# Varying a helical minibinder against CutA1

The binder covers a patch of CutA1, a divalent ion tolerance protein from Pterygota, made up of parts of two helices, their adjoining loops and a short stretch of strand. The binder has 88 residues and lays two helices across this surface.

Target sequence: MGDKIPTPYESGSNSVVFVTTPTKDAARKLARCITEHKLAACVNIIPQIESIYVWEGKVNEDSEYLMMIKTRTERIDELSKYVSENHPYSVAEVISLPIENGNLPYLNWIRETVPEKPVPK

Starting binder: GRLERMLRILKQALEKFEDAAKDFIDAKKAFKEAKKNVKNDGSDDNRDELREAAAEFEYSAERFKLNQEFVVDLLREIAEEIERRLNQ

The two are predicted to dock like this:
Amino acid sequence: MGDKIPTPYESGSNSVVFVTTPTKDAARKLARCITEHKLAACVNIIPQIESIYVWEGKVNEDSEYLMMIKTRTERIDELSKYVSENHPYSVAEVISLPIENGNLPYLNWIRETVPEKPVPK
Amino acid sequence: GRLERMLRILKQALEKFEDAAKDFIDAKKAFKEAKKNVKNDGSDDNRDELREAAAEFEYSAERFKLNQEFVVDLLREIAEEIERRLNQ
């Protein structure tokens, strides 16, 4: 019954979430954990990014790793909490962009992989 | 430089590790108390509290382990950087 007609994609119901880490091992461990907890469908790890920013009046340049996370938008608050509590930085960078559109089989795969947030009363 | 940056990050990771350790100890105590409460009174409310305390204890153990691993990872990288400087 419900599995014969693919559900249309609602724009923004999935998101890409970006997280930076100081080491490859941190990125890998976080990626495995959030995937195992079904908070993310997929994590791409982009190595050797450069981060340039001003801090305490000086320009800083760091080598970091970028996690590109695909998940349900409704799970981002839980994902962000998990990452913040399990990250070497005091303030982890967790930001997201909604996925407007894409190929339906992939977008549905994200939905099938990441469970819905339980509805609170 | 690189070493100073890694030491700064290590200080942050150590604080996160200490917080995770404290939360683990607290969650373990809460789990033990919830078990005692169910033993004394098996009400639905006490059983619900036990399930929540067990879940929090399990999560806190994972968080403690992960934050410990981040500290170890950073210490390894710092040691390697010091070794490189001593060999040059």

All structures and outcomes here are computed, with effects judged by comparing predicted interfaces, and none is measured. Each variant is compared with the parent, the best design up to that point. Residues belong to the binder unless marked as the target's.

## 1. What does K16L+F70I do?

Result: The variant comes out far behind in the prediction and is dropped. In the parent, Lys16 on the first helix hydrogen-bonds to the backbone of target Ser84, His87 and Tyr89, which leucine's side chain cannot do. Phe70 on the second helix lies against target Ala26, Lys29, Leu30 and Asn86 to Pro88. The variant cannot be placed reliably, and either change could be responsible.

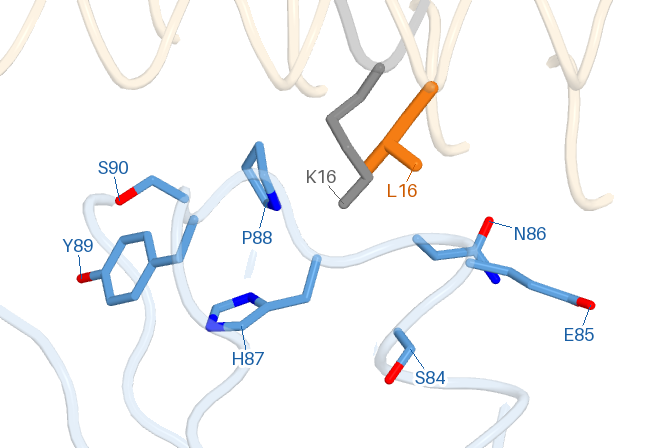
K16L beside target Ser84 to Ser90, with the old side chain gray, the new one orange and target residues blue. These views use one predicted model apiece and draw its polar contacts as dashes; the text goes by what most predictions agree on, which may be fewer bonds.

## 2. How does E49D+D73I fare?

Result: The pair is predicted to boost binding and becomes the parent. Asp73 hydrogen-bonds to target Thr23 but sits near the like charge of target Asp25. Isoleucine gives up that bond while still touching both residues. Relief of repulsion is a plausible explanation, since position 49 makes no lasting contact, though neither change is tested alone.

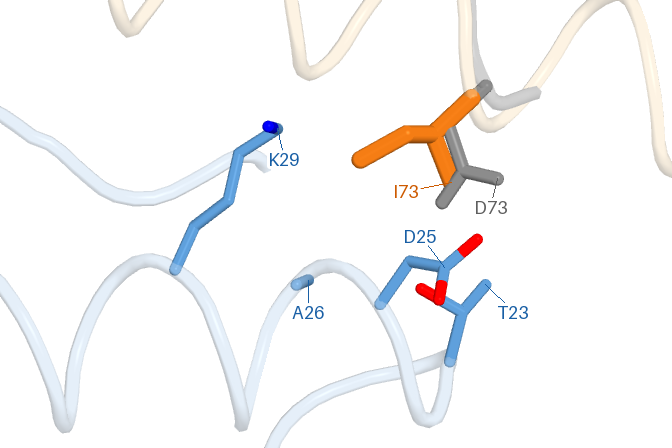
D73I with target Thr23, Asp25, Ala26 and Lys29.

## 3. What follows from E69D+F70N?

Result: Predicted binding is about unchanged, so the parent stays. Asp69 keeps the salt bridge to target Lys29 and also rests against it. Asn70 loses most of the ring's contacts but still touches target Pro88 and hydrogen-bonds to the backbone of target Asn86. Ala13 loses a backbone bond to target Pro88. The new contacts may offset the losses.

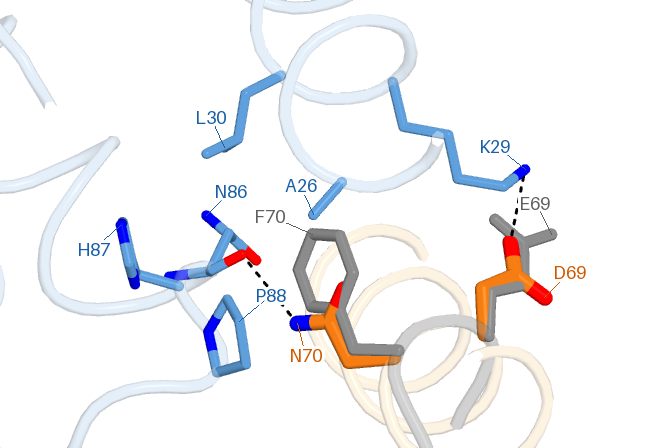
F70N and E69D with target Ala26, Lys29, Leu30 and Asn86 to Pro88.

## 4. What is the effect of D26Q?

Result: The variant is roughly level with the parent in the prediction and is not kept. Neither aspartate nor glutamine at this first-helix position engages the target, which may be why removing the charge matters little.

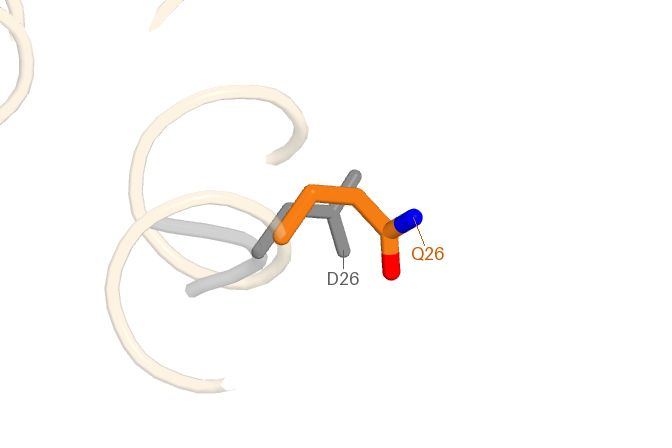
D26Q, with no target residue near enough to draw.

## 5. How does R51E+L74I compare?

Result: This variant comes out ahead in the prediction, and both changes carry forward. On the second helix, Leu74 only grazes target Thr23 and Pro88, whereas Ile74 settles against the proline. Its branched shape may fit that nonpolar ring better. Position 51 has no consistent partner before or after, and the two contributions cannot be separated.

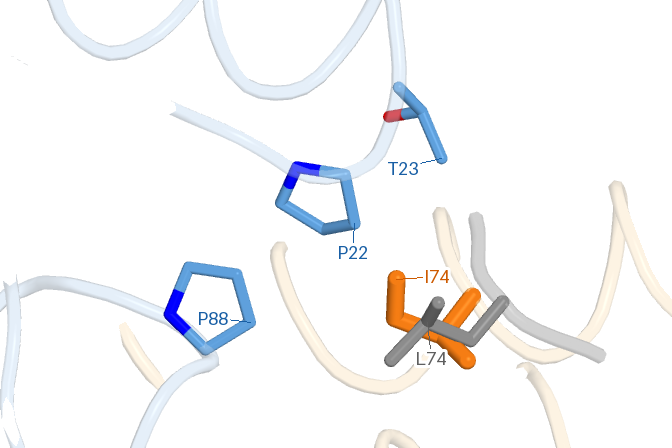
L74I with target Pro22, Thr23 and Pro88.

## 6. What happens with D23A?

Result: Binding is predicted to get a boost, making this the new parent. Position 23 on the first helix holds no contact with the target in either form, although Arg63 now leans on target Glu85. Alanine favors helices and removes a charge, so the effect may be indirect. The contacts do not settle the cause.

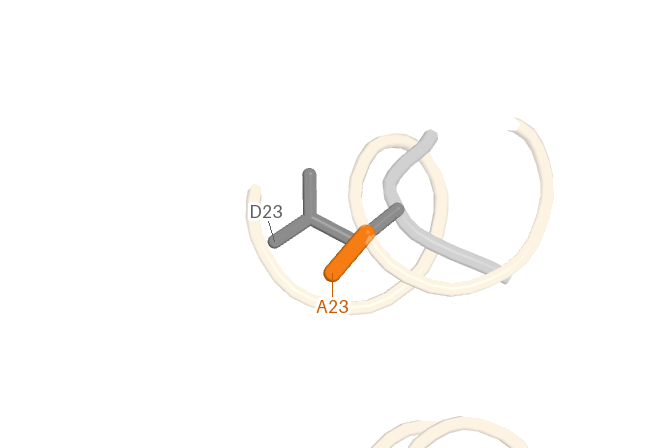
D23A, with no target residue within drawing range.

## 7. Where does Q12M+K16A leave the design?

Result: It falls far behind in the prediction and is discarded. On the first helix, Met12 touches target Tyr89 and Ser90 but lacks Gln12's hydrogen bonds to that serine. Ala16 merely brushes target His87, giving up the lysine's backbone bonds. Ala13 also loses contact with target Pro88, and Asn67 its bond to target Asn86. This loop seems to need hydrogen-bonding partners.

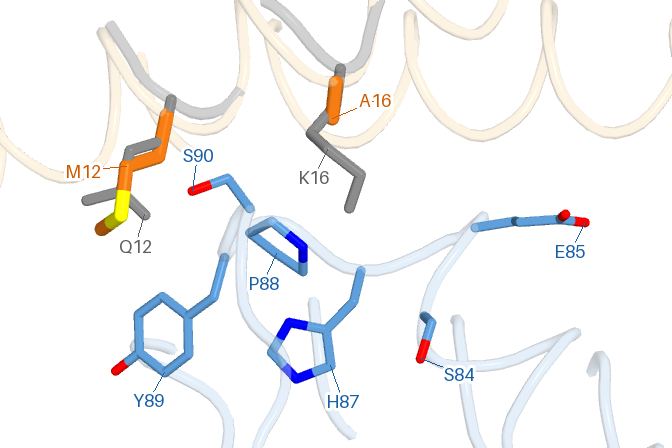
Q12M and K16A with target Ser84, Glu85 and His87 to Ser90.

## 8. What does R8K+Y59R+L66I+I73M do?

Result: The combination is predicted to diminish binding, and the parent remains. Tyr59 lies against target Tyr82 and Glu85 and hydrogen-bonds to target Glu85 and Asn86, while Arg59 keeps none of this. Ile66 retains target Asn86 but loses Lys29 and Cys33, and Asn67's bond to that asparagine goes. Met73 adds target Ala26, and position 8 is disengaged either way. The losses at 59 and 66 are the likeliest causes.

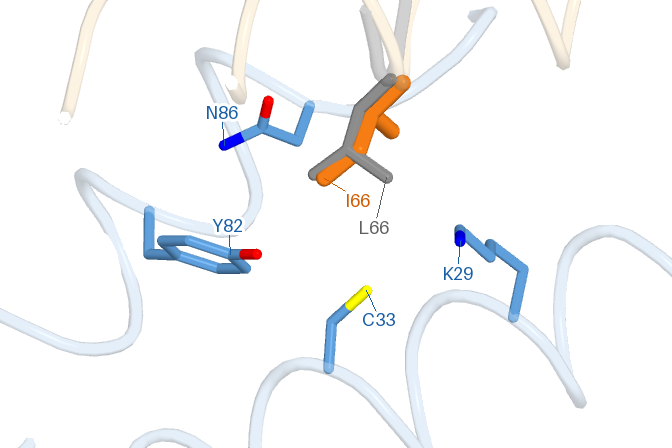
L66I with target Lys29, Cys33, Tyr82 and Asn86.

## 9. How does M6L+E52D+L66V+A79K fare?

Result: The prediction shows essentially no difference, and nothing is carried forward. Val66, though smaller, keeps leucine's contacts with target Lys29, Cys33 and Asn86, suggesting that a compact nonpolar side chain suffices here. Position 6 loses only a faint touch on target Thr23, and positions 52 and 79 stay out of the interface.

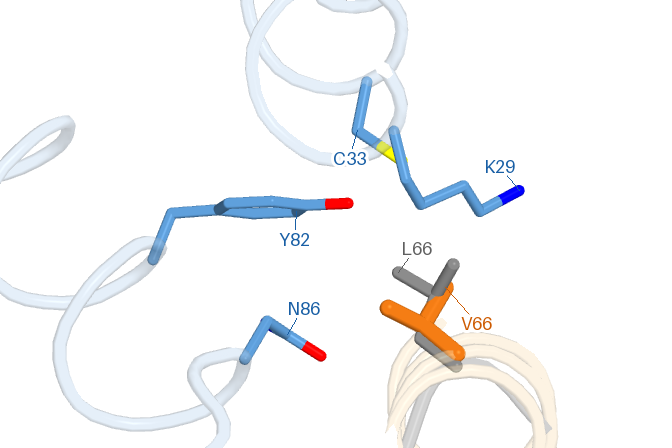
L66V with target Lys29, Cys33, Tyr82 and Asn86.

## 10. What follows from I9M+E62I?

Result: A large drop in binding is predicted, so the pair is set aside. In the parent, Ile9 on the first helix nestles against target Pro22 and Tyr89, and Glu62 on the second hydrogen-bonds to target His37 and Tyr82. Isoleucine cannot make those bonds, and flexible methionine may fit less snugly. With no dependable model of the complex, both explanations remain inferences.

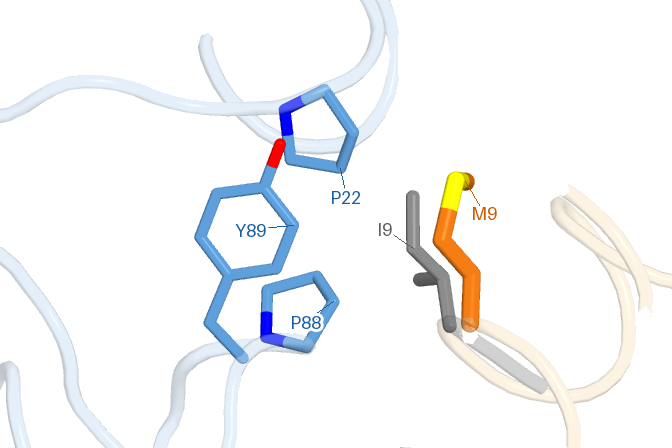
I9M with target Pro22, Pro88 and Tyr89.

## 11. What is the effect of Y59E+E62A?

Result: The variant lands far behind the parent in the prediction and is not retained. No trustworthy binding arrangement emerges. The changes remove Tyr59's ring and the Glu62 carboxylate, both of which meet target Tyr82 in the parent. Glu59 might also repel target Glu85. This part of the interface appears sensitive, though neither change is isolated.

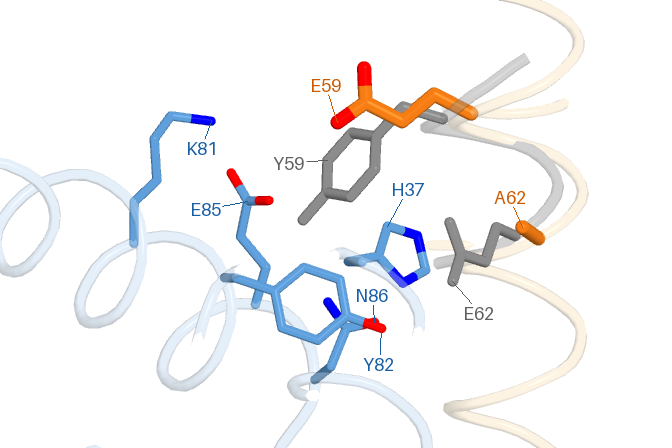
Y59E and E62A with target His37, Lys81, Tyr82, Glu85 and Asn86.

## 12. How does A23S+L66M+E77K+E80D compare?

Result: These changes are predicted to diminish binding sharply, and none is kept. Met66 preserves leucine's contacts and reaches target Tyr82 too, but Asn67 loses its bond to target Asn86. Lys77 touches target Thr23 as glutamate does, while positions 23 and 80 have no regular partner. The longer methionine may disturb its neighbors, but the contacts explain little of so large a drop.

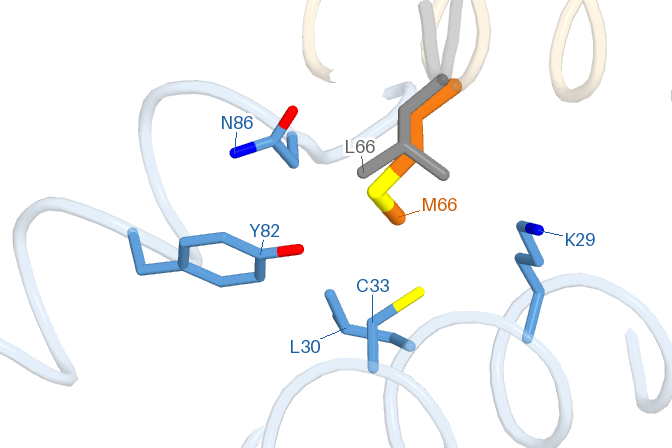
L66M with target Lys29, Leu30, Cys33, Tyr82 and Asn86.

## 13. What happens with A23D+E51R+I73D+I74Q?

Result: The design comes out far behind in the prediction, leaving the parent in place. Asp73 gains a salt bridge to target Lys29 but again crowds the negative charge of target Asp25. Gln74 loses a light contact with target Pro88, Arg51 loses one with target Lys121, and position 23 remains disengaged. Contacts from Arg63, Leu66 and Asn67 also disappear. Undoing several earlier changes together probably spreads the cost.

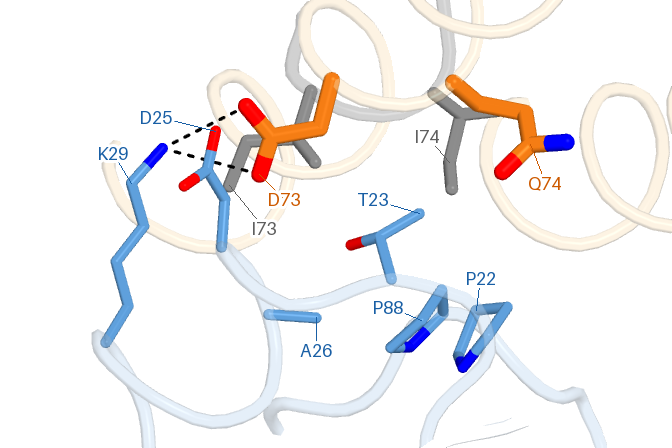
I73D and I74Q with target Pro22, Thr23, Asp25, Ala26, Lys29 and Pro88.

## 14. What does F70R+E77T do?

Result: Predicted binding is greatly diminished, and the variant is dropped. Its position on the target is uncertain. In the parent, Phe70 sits between the target's Ala26 helix and Pro88 loop, and Glu77 touches target Thr23. Asparagine is tolerated at 70 in variant 3, so polarity alone is an unlikely cause. Arginine's length and charge near target Lys29 may be unsuitable, though Thr77 could contribute.

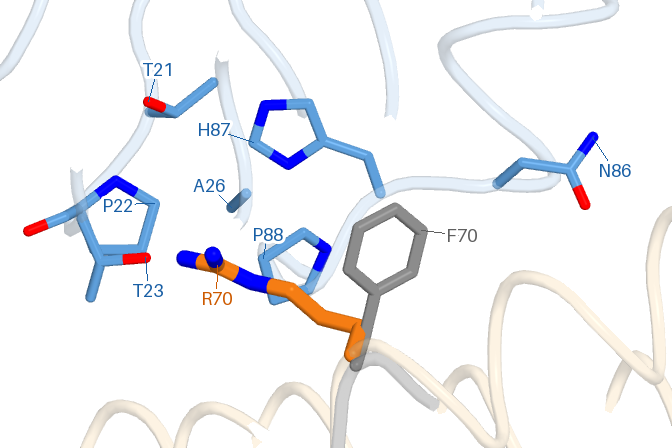
F70R laid onto the parent's pose, with target Thr21 to Thr23, Ala26 and Asn86 to Pro88.

## 15. How does D44E+L66V+E69D+A79E fare?

Result: This set comes out ahead in the prediction and becomes the parent. Val66 holds leucine's contacts, Asp69 rests against target Lys29 while keeping the salt bridge, and Ile73 gains target Ala26 and Lys29. The shorter side chains may let the second helix sit closer. However, each appears in an earlier neutral variant, so their pairing or the changes at 44 and 79, outside the interface, could matter.

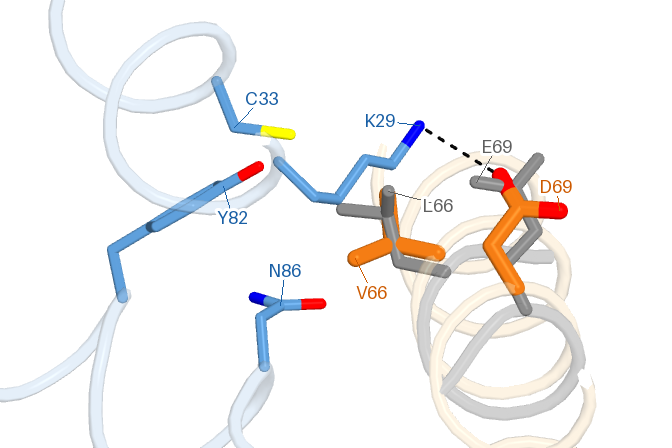
L66V and E69D with target Lys29, Cys33, Tyr82 and Asn86.

## 16. What follows from A13D+N67H?

Result: The prediction puts this variant far behind, and it is discarded. Asp13 still touches target Pro88 but loses the backbone hydrogen bond to it. His67 keeps the bond to the backbone of target Glu85, yet trades the one to target Asn86 for simple contact with Asn86 and His87. Tyr59 gains a contact, while Arg63, Val66 and Ile73 each lose ground. The larger side chains may crowd the loop.

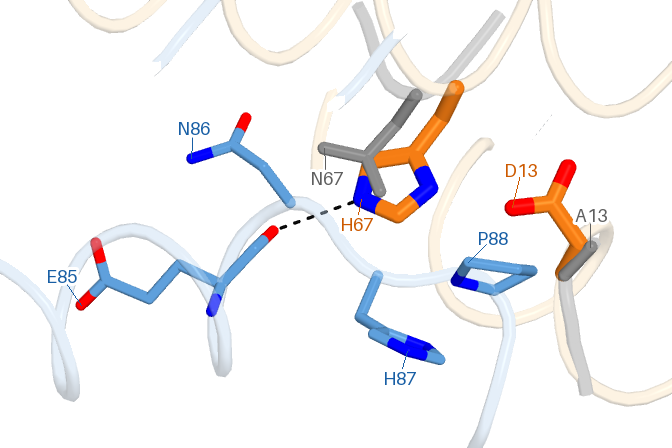
N67H and A13D with target Glu85 to Pro88.

## What does this target want from a binder?

The best design is variant 15, which comes out far ahead of the start in the prediction. It carries D23A+D44E+E49D+R51E+L66V+E69D+D73I+L74I+A79E.

Final binder: GRLERMLRILKQALEKFEDAAKAFIDAKKAFKEAKKNVKNDGSEDNRDDLEEAAAEFEYSAERFKVNQDFVVIILREIEEEIERRLNQ

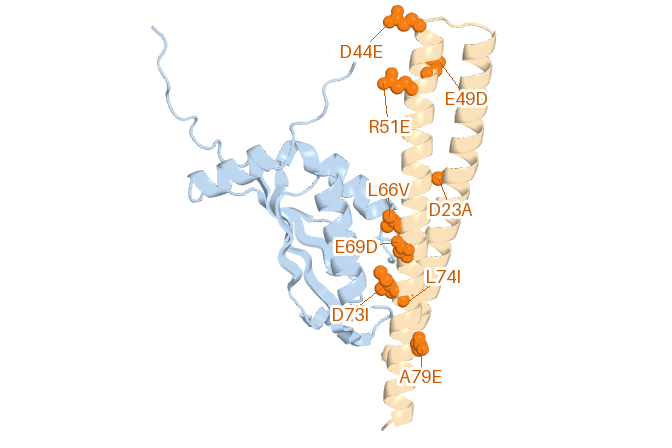
The final complex, with the target pale blue, the binder pale orange and side chains that differ from the start as orange spheres.

Because most changes come in groups, individual preferences are tentative. Along target Ser84 to Ser90, the predictions favor hydrogen-bonding side chains at Gln12, Lys16 and Asn67, with a small Ala13 beside target Pro88. They also favor keeping Tyr59 and Glu62 against target Tyr82 and its neighbors.

Nonpolar contact comes from Ile9, a compact Val66, Ile73, Ile74 and Phe70, although asparagine can stand in at 70 alongside E69D. Salt bridges complete the modelled interface: Arg5 with target Asp62, Glu51 with target Lys121 and Asp69 with target Lys29. Away from the contacts, alanine is preferred to aspartate at 23.

The predictions argue against a negative charge at 73 beside target Asp25, arginine at 70, larger side chains at 13 and 67, and removing the hydrogen-bonding groups at 12, 16, 59 and 62.